Our target is a bacterial PepSY domain-containing protein, or possibly one domain of it, with this sequence: MKQLVIGLALLGVASSAYAKKDCTNEPKEKWMQEAEFKKKVEAEGYKITKFKQPGTCYEIYGTNKDGKKVEIYFNPVDGSIVKEK

The site spans several strands, a neighbouring helix and some loops, and it is rich in lysine. Facing it is an antibody Fv, which starts out like this: VH: QVQLVQSGAEVKKPGSSVKVSCKASGYTFTDGQIEWVRQAPGQGLEWMGIISPSSGSTDYNQRFKGRVTITADESTSTAYMELSSLRSEDTAVYYCAREDYDYAYTIALWGQGTLVTVSS VL: DIVMTQTPLSLSVTPGQPASISCRSSQSLTNGFGQKRLHWYLQKPGQSPQLLIYEVSNRASGVPDRFSGSGSGTDFTLKISRVEAEDVGVYYCMQDLGDHDTFGQGTKLEIK

Structure prediction before any mutation:
Amino acid sequence: MKQLVIGLALLGVASSAYAKKDCTNEPKEKWMQEAEFKKKVEAEGYKITKFKQPGTCYEIYGTNKDGKKVEIYFNPVDGSIVKEK
Amino acid sequence: QVQLVQSGAEVKKPGSSVKVSCKASGYTFTDGQIEWVRQAPGQGLEWMGIISPSSGSTDYNQRFKGRVTITADESTSTAYMELSSLRSEDTAVYYCAREDYDYAYTIALWGQGTLVTVSS
Amino acid sequence: DIVMTQTPLSLSVTPGQPASISCRSSQSLTNGFGQKRLHWYLQKPGQSPQLLIYEVSNRASGVPDRFSGSGSGTDFTLKISRVEAEDVGVYYCMQDLGDHDTFGQGTKLEIK
Repeated sequence: MKQLVIGLALLGVASSAYAKKDCTNEPKEKWMQEAEFKKKVEAEGYKITKFKQPGTCYEIYGTNKDGKKVEIYFNPVDGSIVKEK
Repeated sequence: QVQLVQSGAEVKKPGSSVKVSCKASGYTFTDGQIEWVRQAPGQGLEWMGIISPSSGSTDYNQRFKGRVTITADESTSTAYMELSSLRSEDTAVYYCAREDYDYAYTIALWGQGTLVTVSS
Repeated sequence: DIVMTQTPLSLSVTPGQPASISCRSSQSLTNGFGQKRLHWYLQKPGQSPQLLIYEVSNRASGVPDRFSGSGSGTDFTLKISRVEAEDVGVYYCMQDLGDHDTFGQGTKLEIK
């Protein structure tokens, strides 16, 4: 993928501006259910005002535990943060 | 007052570029994302893209195929939309608009619009 | 893209009478959190769009209570209980659930 495939294929390597909407290569069957994801993120202290599913990401708009407004892209498989805006 | 003020109307030739500015005032510029929407004469509204002013992160409508670049300058509280390789069908009013957390992050505050006319 | 289809595209109403505008989406606008990401805008002649209703049924600040919204899934309705002259303009439904926002074609409301 990265170093060894870079010379040619780049996909999952796939890499530039659109990478912000790519959070996982796993099929949706492997993703956390949205309700499970909601519970996980709320338990981490986020308040979720808007939820979207762009590309292969879960995206929240809301506030963090300090009350600061955030927009965050998560890997829907494991709930890890991919990018904060 | 809270407002978005856009740059003035422009007349452009096909093949050129246009850069429209959107200056925010009356609120913290980083408290909401800025979206760009256009409206061709007599037509409906078309979403172009979005920027997070704090990080510079963007997302674009694929219909424009990389012709749109959206940027933000936090120091001047100004967002910009640049559309390149202009065509006559790009003649439209271009709006900036801001998401508002009080309305569930729906776009609620709109600039006054900027007419861009593309003609030979 | 999520396609938004409005009907009617044009509406002529006697002042004081009700009006009803339909918006249909190509897929459900309710996410797994129960949020319904359908909104309504009015663009008065010569003006920028203004938010009327967010998340189906919540009126934005300053919007008169003669405006109401309803619906779920793929079918949504904006109602004006008594149309007034100031209500003329083009009404748009909009969704912000998908990868990018999309608007309906617009419904032009006129007074007859």

Every structure and binding verdict here comes from prediction, and nothing has been measured. Numbering runs sequentially along each chain, without an antibody numbering scheme. Antibody residues carry VH or VL, and unlabelled residues belong to the target.

Let's begin with VH S52R + VL F33Y. The serine rests against K85, while the phenylalanine, in CDR-L1, nestles among E34, F37 and K38 on the helix and I48 and F51 on a strand. Prediction places this mutant below the starting design, our running best. There is no reliable pose to inspect, and we can't divide the blame between the mutations.

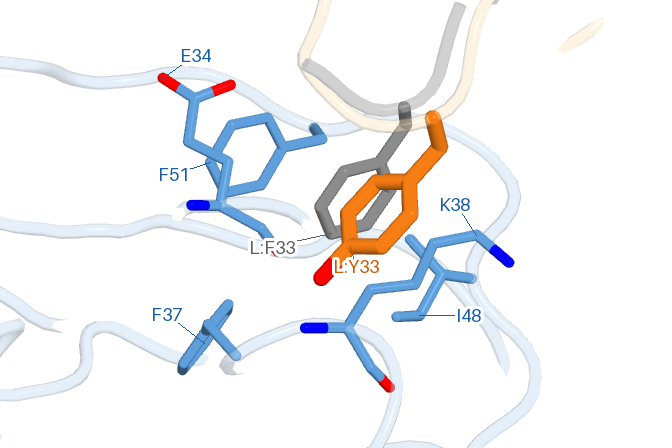
VL F33Y is overlaid on the earlier pose, with the old side chain gray, the new one orange, and target E34, F37, K38, I48 and F51 blue. The close-ups each come from a single predicted structure, whose polar contacts are dashed; the description keeps to bonds found in a majority of the models.

VH S54V + VL F33R changes a serine that grazes K85, along with that same phenylalanine. Judged against the running best, the pair confers diminished predicted binding. Its placement is uncertain, though arginine's charge may sit poorly beside F37, I48 and F51.

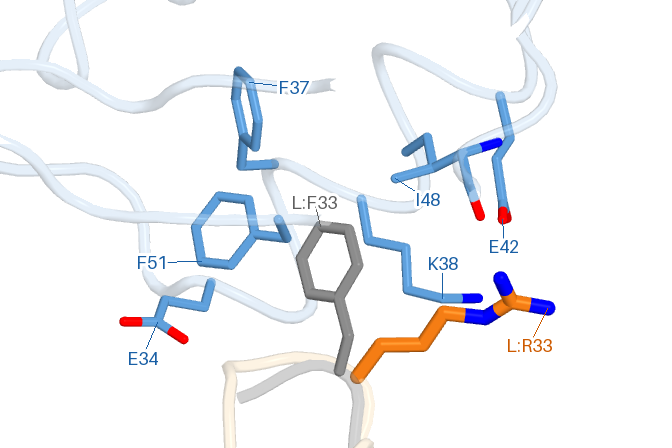
VL F33R is superimposed on the earlier pose near E34, F37, K38, E42, I48 and F51.

Further along CDR-L1, VL Q35Y replaces a glutamine that hydrogen-bonds to the backbone of T49 and F51. For modelled binding, this is harmful. No trustworthy contacts emerge, but a rigid ring probably can't reproduce the amide's bonds.

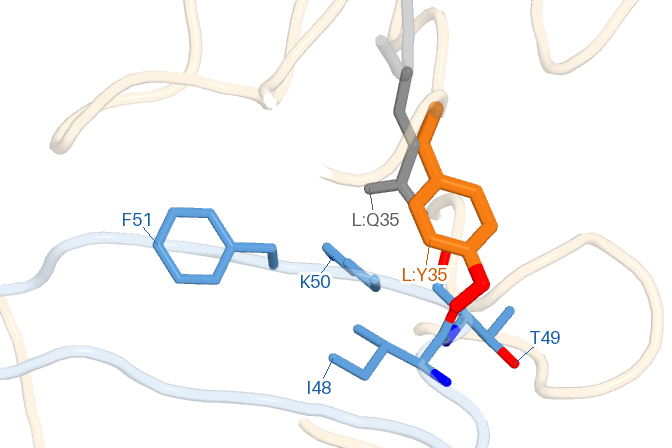
VL Q35Y appears beside I48, T49, K50 and F51.

VL F33N changes only the phenylalanine lying between helix and strand. Checked in silico, it looks like a downgrade. The pose is unresolved, but a small polar side chain would presumably give up the ring's hydrophobic packing.

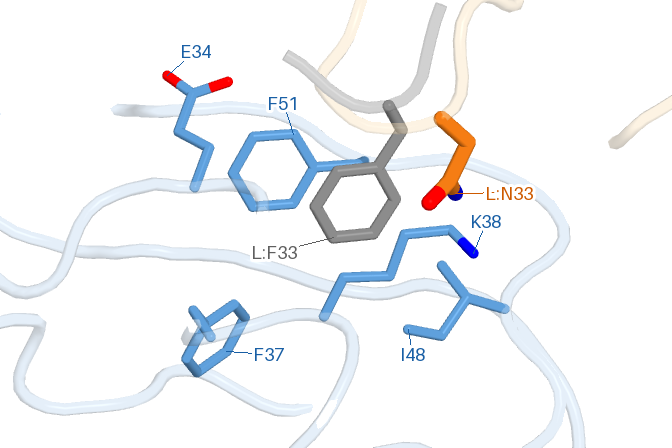
VL F33N is laid onto the earlier pose among E34, F37, K38, I48 and F51.

What about VL Q35K, in place of the glutamine that holds the T49 and F51 backbone? Expected binding is worse than that of the running best, with no dependable structure. Since tyrosine and lysine both lose, the missing amide is a plausible common cause.

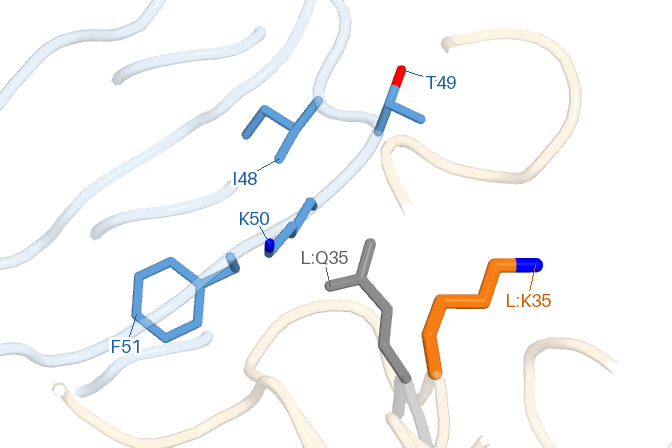
VL Q35K is overlaid on the earlier pose alongside I48, T49, K50 and F51.

Over in CDR-H2, VH S52Q lengthens a side chain that leans on K85. Predicted binding is about unchanged, so we keep the starting design. The glutamine still touches K85 and adds a hydrogen bond to E71, but VH S55 loses its contact with K85. Gain and loss may cancel.

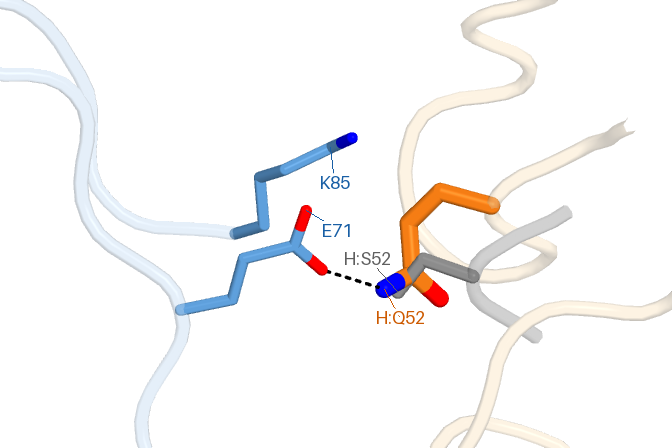
VH S52Q is shown with E71 and K85.

VL Q35I + VL L97Y replaces the backbone-binding glutamine and a CDR-L3 leucine that just brushes K52. The calculation puts it below the running best and leaves its pose in doubt. Losing the amide again would fit, although the tyrosine could contribute.

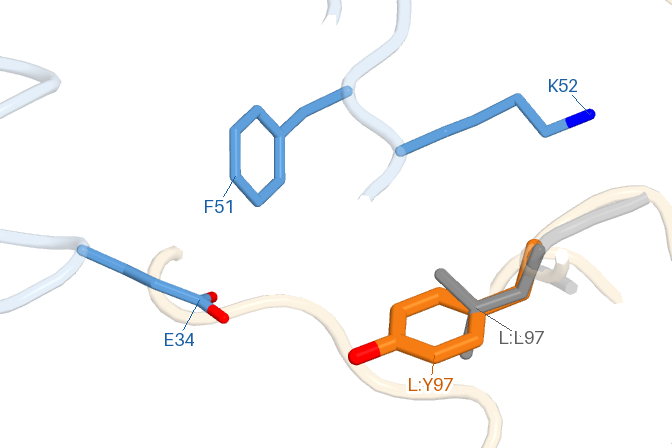
VL L97Y is placed on the earlier pose near E34, F51 and K52.

Now take VH S55D, at another CDR-H2 serine lying against K85. Compared with the running best, it confers improved predicted binding, and we carry it forward. The aspartate contacts K83 and K85 and forms salt bridges with both, while VL F33 slips away from E34. A negative charge between these lysines likely explains the gain.

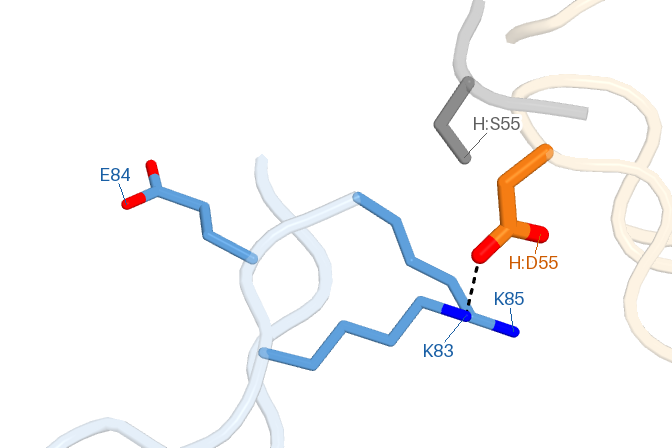
VH S55D appears with K83, E84 and K85.

VL N31Y replaces an asparagine that lies against F51 and hydrogen-bonds to its backbone. For predicted binding, the mutation is very harmful. Without a credible pose, we can only suspect that the ring crowds the strand and sacrifices that bond.

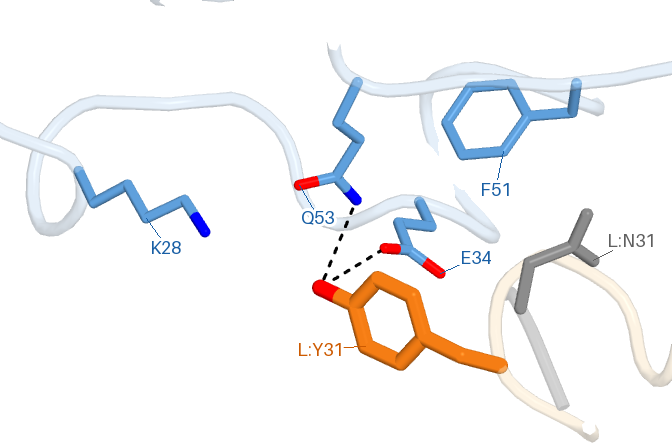
VL N31Y is drawn with K28, E34, F51 and Q53.

In VH T58F + VL D96Y, the original threonine hardly reaches K21, whereas the aspartate makes a salt bridge with K50 and a backbone hydrogen bond with K52. On the computer, this looks like a major downgrade, and no clear pose results. Removing the salt bridge is the natural suspect, but neither mutation is tested alone.

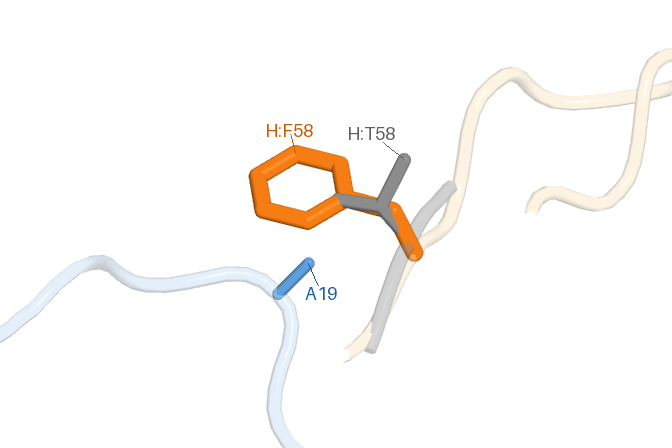
VH T58F is superimposed on the earlier pose near A19.

VH S54E + VL F33R revisits the serine at the edge of K85 and the phenylalanine now touching F37, K38, I48 and F51. Modelled binding is far worse than that of the running best. The geometry is uncertain, but every replacement of this phenylalanine has accompanied a loss, suggesting that its plain aromatic ring suits the patch.

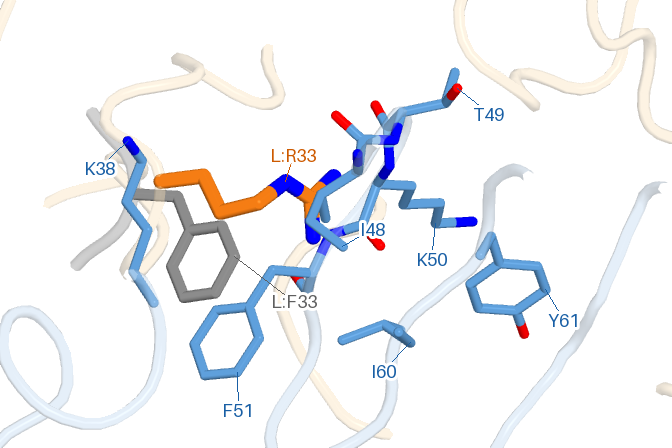
VL F33R is laid onto the earlier pose with target residues including K38, I48, K50 and F51.

VL D99V alters a CDR-L3 aspartate that skims K52, Q53, P54 and G55. Predicted binding improves, making this the running best. Valine itself only brushes K52 and Q53, so its contacts don't explain why. Elsewhere, VH S52 trades its K85 contact for a hydrogen bond to E71, VH D59 gains a salt bridge with K21, VL F33 regains E34, and VL N31 lets go of F51.

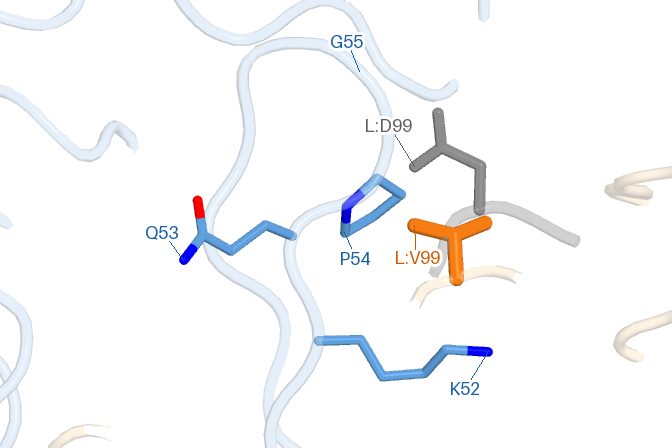
VL D99V is shown beside K52, Q53, P54 and G55.

Consider VH Q33K + VH S57D. The CDR-H1 glutamine touches and hydrogen-bonds to Y61, and the CDR-H2 serine hydrogen-bonds to K85. Prediction places the pair above the running best, so both go forward. The lysine keeps the Y61 contacts and forms salt bridges with E59 and E71, though it sits near the like-charged K85. The aspartate pairs with K21 and K85, while VH S52 loses its bond to E71 and VH D59 its bridge to K21. Better charge matching probably helps, but we can't credit either mutation separately.

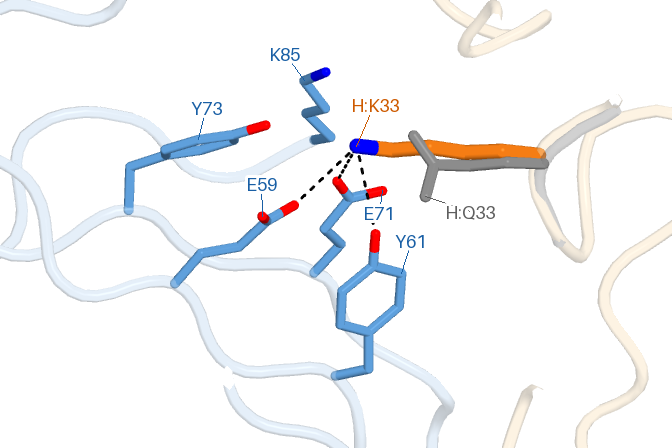
VH Q33K appears with E59, Y61, E71, Y73 and K85, the old binder overlaid on the new pose.

VL G32K adds a long side chain where glycine makes a backbone hydrogen bond to E34. Set against the running best, it confers greatly diminished predicted binding. No firm pose is available, but this part of the loop may need glycine's small size or flexibility.

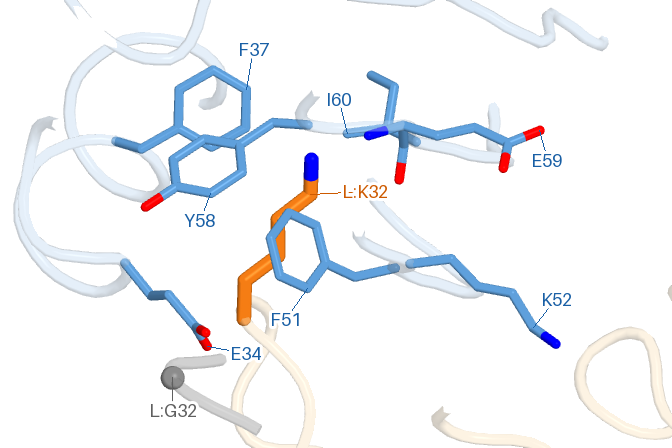
VL G32K is placed on the earlier pose with target residues including E34, F37, F51 and K52.

VH A104Y + VL G32S changes a CDR-H3 alanine in light contact with T49 and K50, plus the glycine bonded to E34. For computed binding, the combination is very harmful. Yet the tyrosine rests on T49, and the serine touches and hydrogen-bonds to E34, so the contacts don't account for the drop. A need for glycine would fit both of its replacements, though the tyrosine may share responsibility.

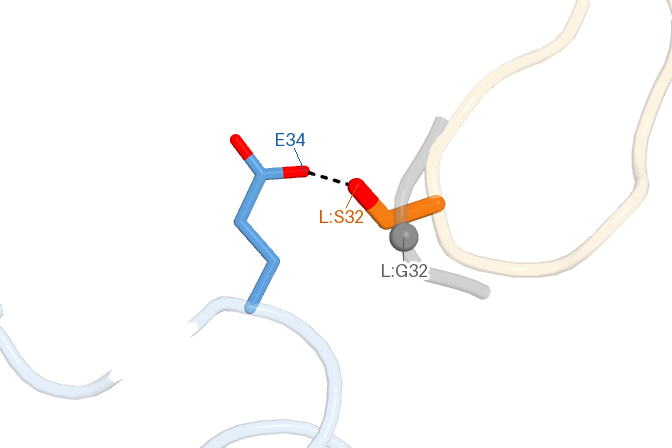
VL G32S is drawn next to E34.

VH E99M + VL V99D removes a CDR-H3 glutamate salt-bridged to K50 and restores aspartate where valine grazes K52, Q53 and P54. Checked in silico, it looks like an upgrade, and we keep both. Methionine settles against Y61, while the aspartate only skims Q53, P54 and G55. VH K33 gains a hydrogen bond to Y73, and VL N31 recovers its bond to the F51 backbone. VL Q35 picks up packing against K50 but loses a bond to the I48 backbone, VL D96 loses its packing against K50, and VL D101 loses a salt bridge with K52. Covering Y61 may outweigh the losses, though no mutant isolates the methionine.

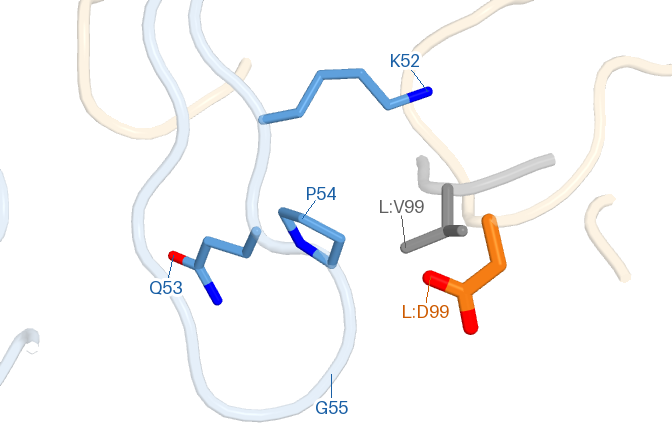
VL V99D appears alongside K52, Q53, P54 and G55.

That brings us to the best design overall: VH: QVQLVQSGAEVKKPGSSVKVSCKASGYTFTDGKIEWVRQAPGQGLEWMGIISPSDGDTDYNQRFKGRVTITADESTSTAYMELSSLRSEDTAVYYCARMDYDYAYTIALWGQGTLVTVSS VL: DIVMTQTPLSLSVTPGQPASISCRSSQSLTNGFGQKRLHWYLQKPGQSPQLLIYEVSNRASGVPDRFSGSGSGTDFTLKISRVEAEDVGVYYCMQDLGDHDTFGQGTKLEIK

It carries VH Q33K + VH S55D + VH S57D + VH E99M, with VL back at its starting sequence. Its predicted binding is far better than the starting design's, and its interface is modelled with confidence.

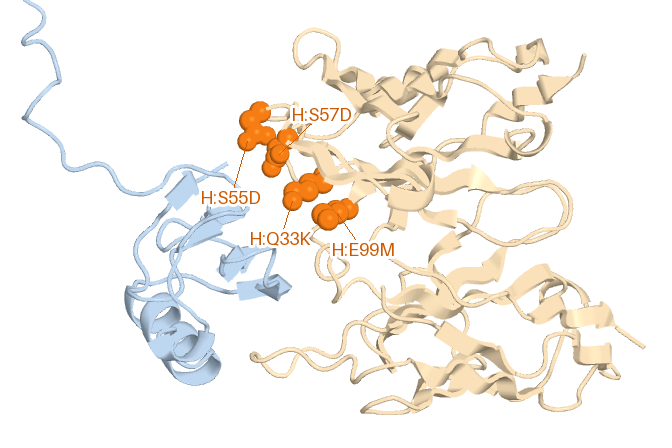
The whole final complex shows the target in pale blue, the binder in pale orange, and side chains that differ from the start as orange spheres.

So what does this target want? On VL, the predictions favor keeping a phenylalanine, VL F33, against the hydrophobic patch, a glycine, VL G32, beside E34, and the amides of VL N31 and VL Q35 along the strand backbone. They also favor an acid, VL D96, opposite K50.

On VH, they favor matched charges: VH D31 facing K69, VH D55 and VH D57 facing the lysines at the target's C terminus, and VH K33 reaching E59 and E71. VH M99 and VH Y105 supply packing around Y61, and VH Y101 lies against T63 and K69.

What the predictions discourage is disturbing that CDR-L1 stretch, whether by adding bulk, adding charge or making the phenylalanine more polar. Every mutant that changes it falls behind.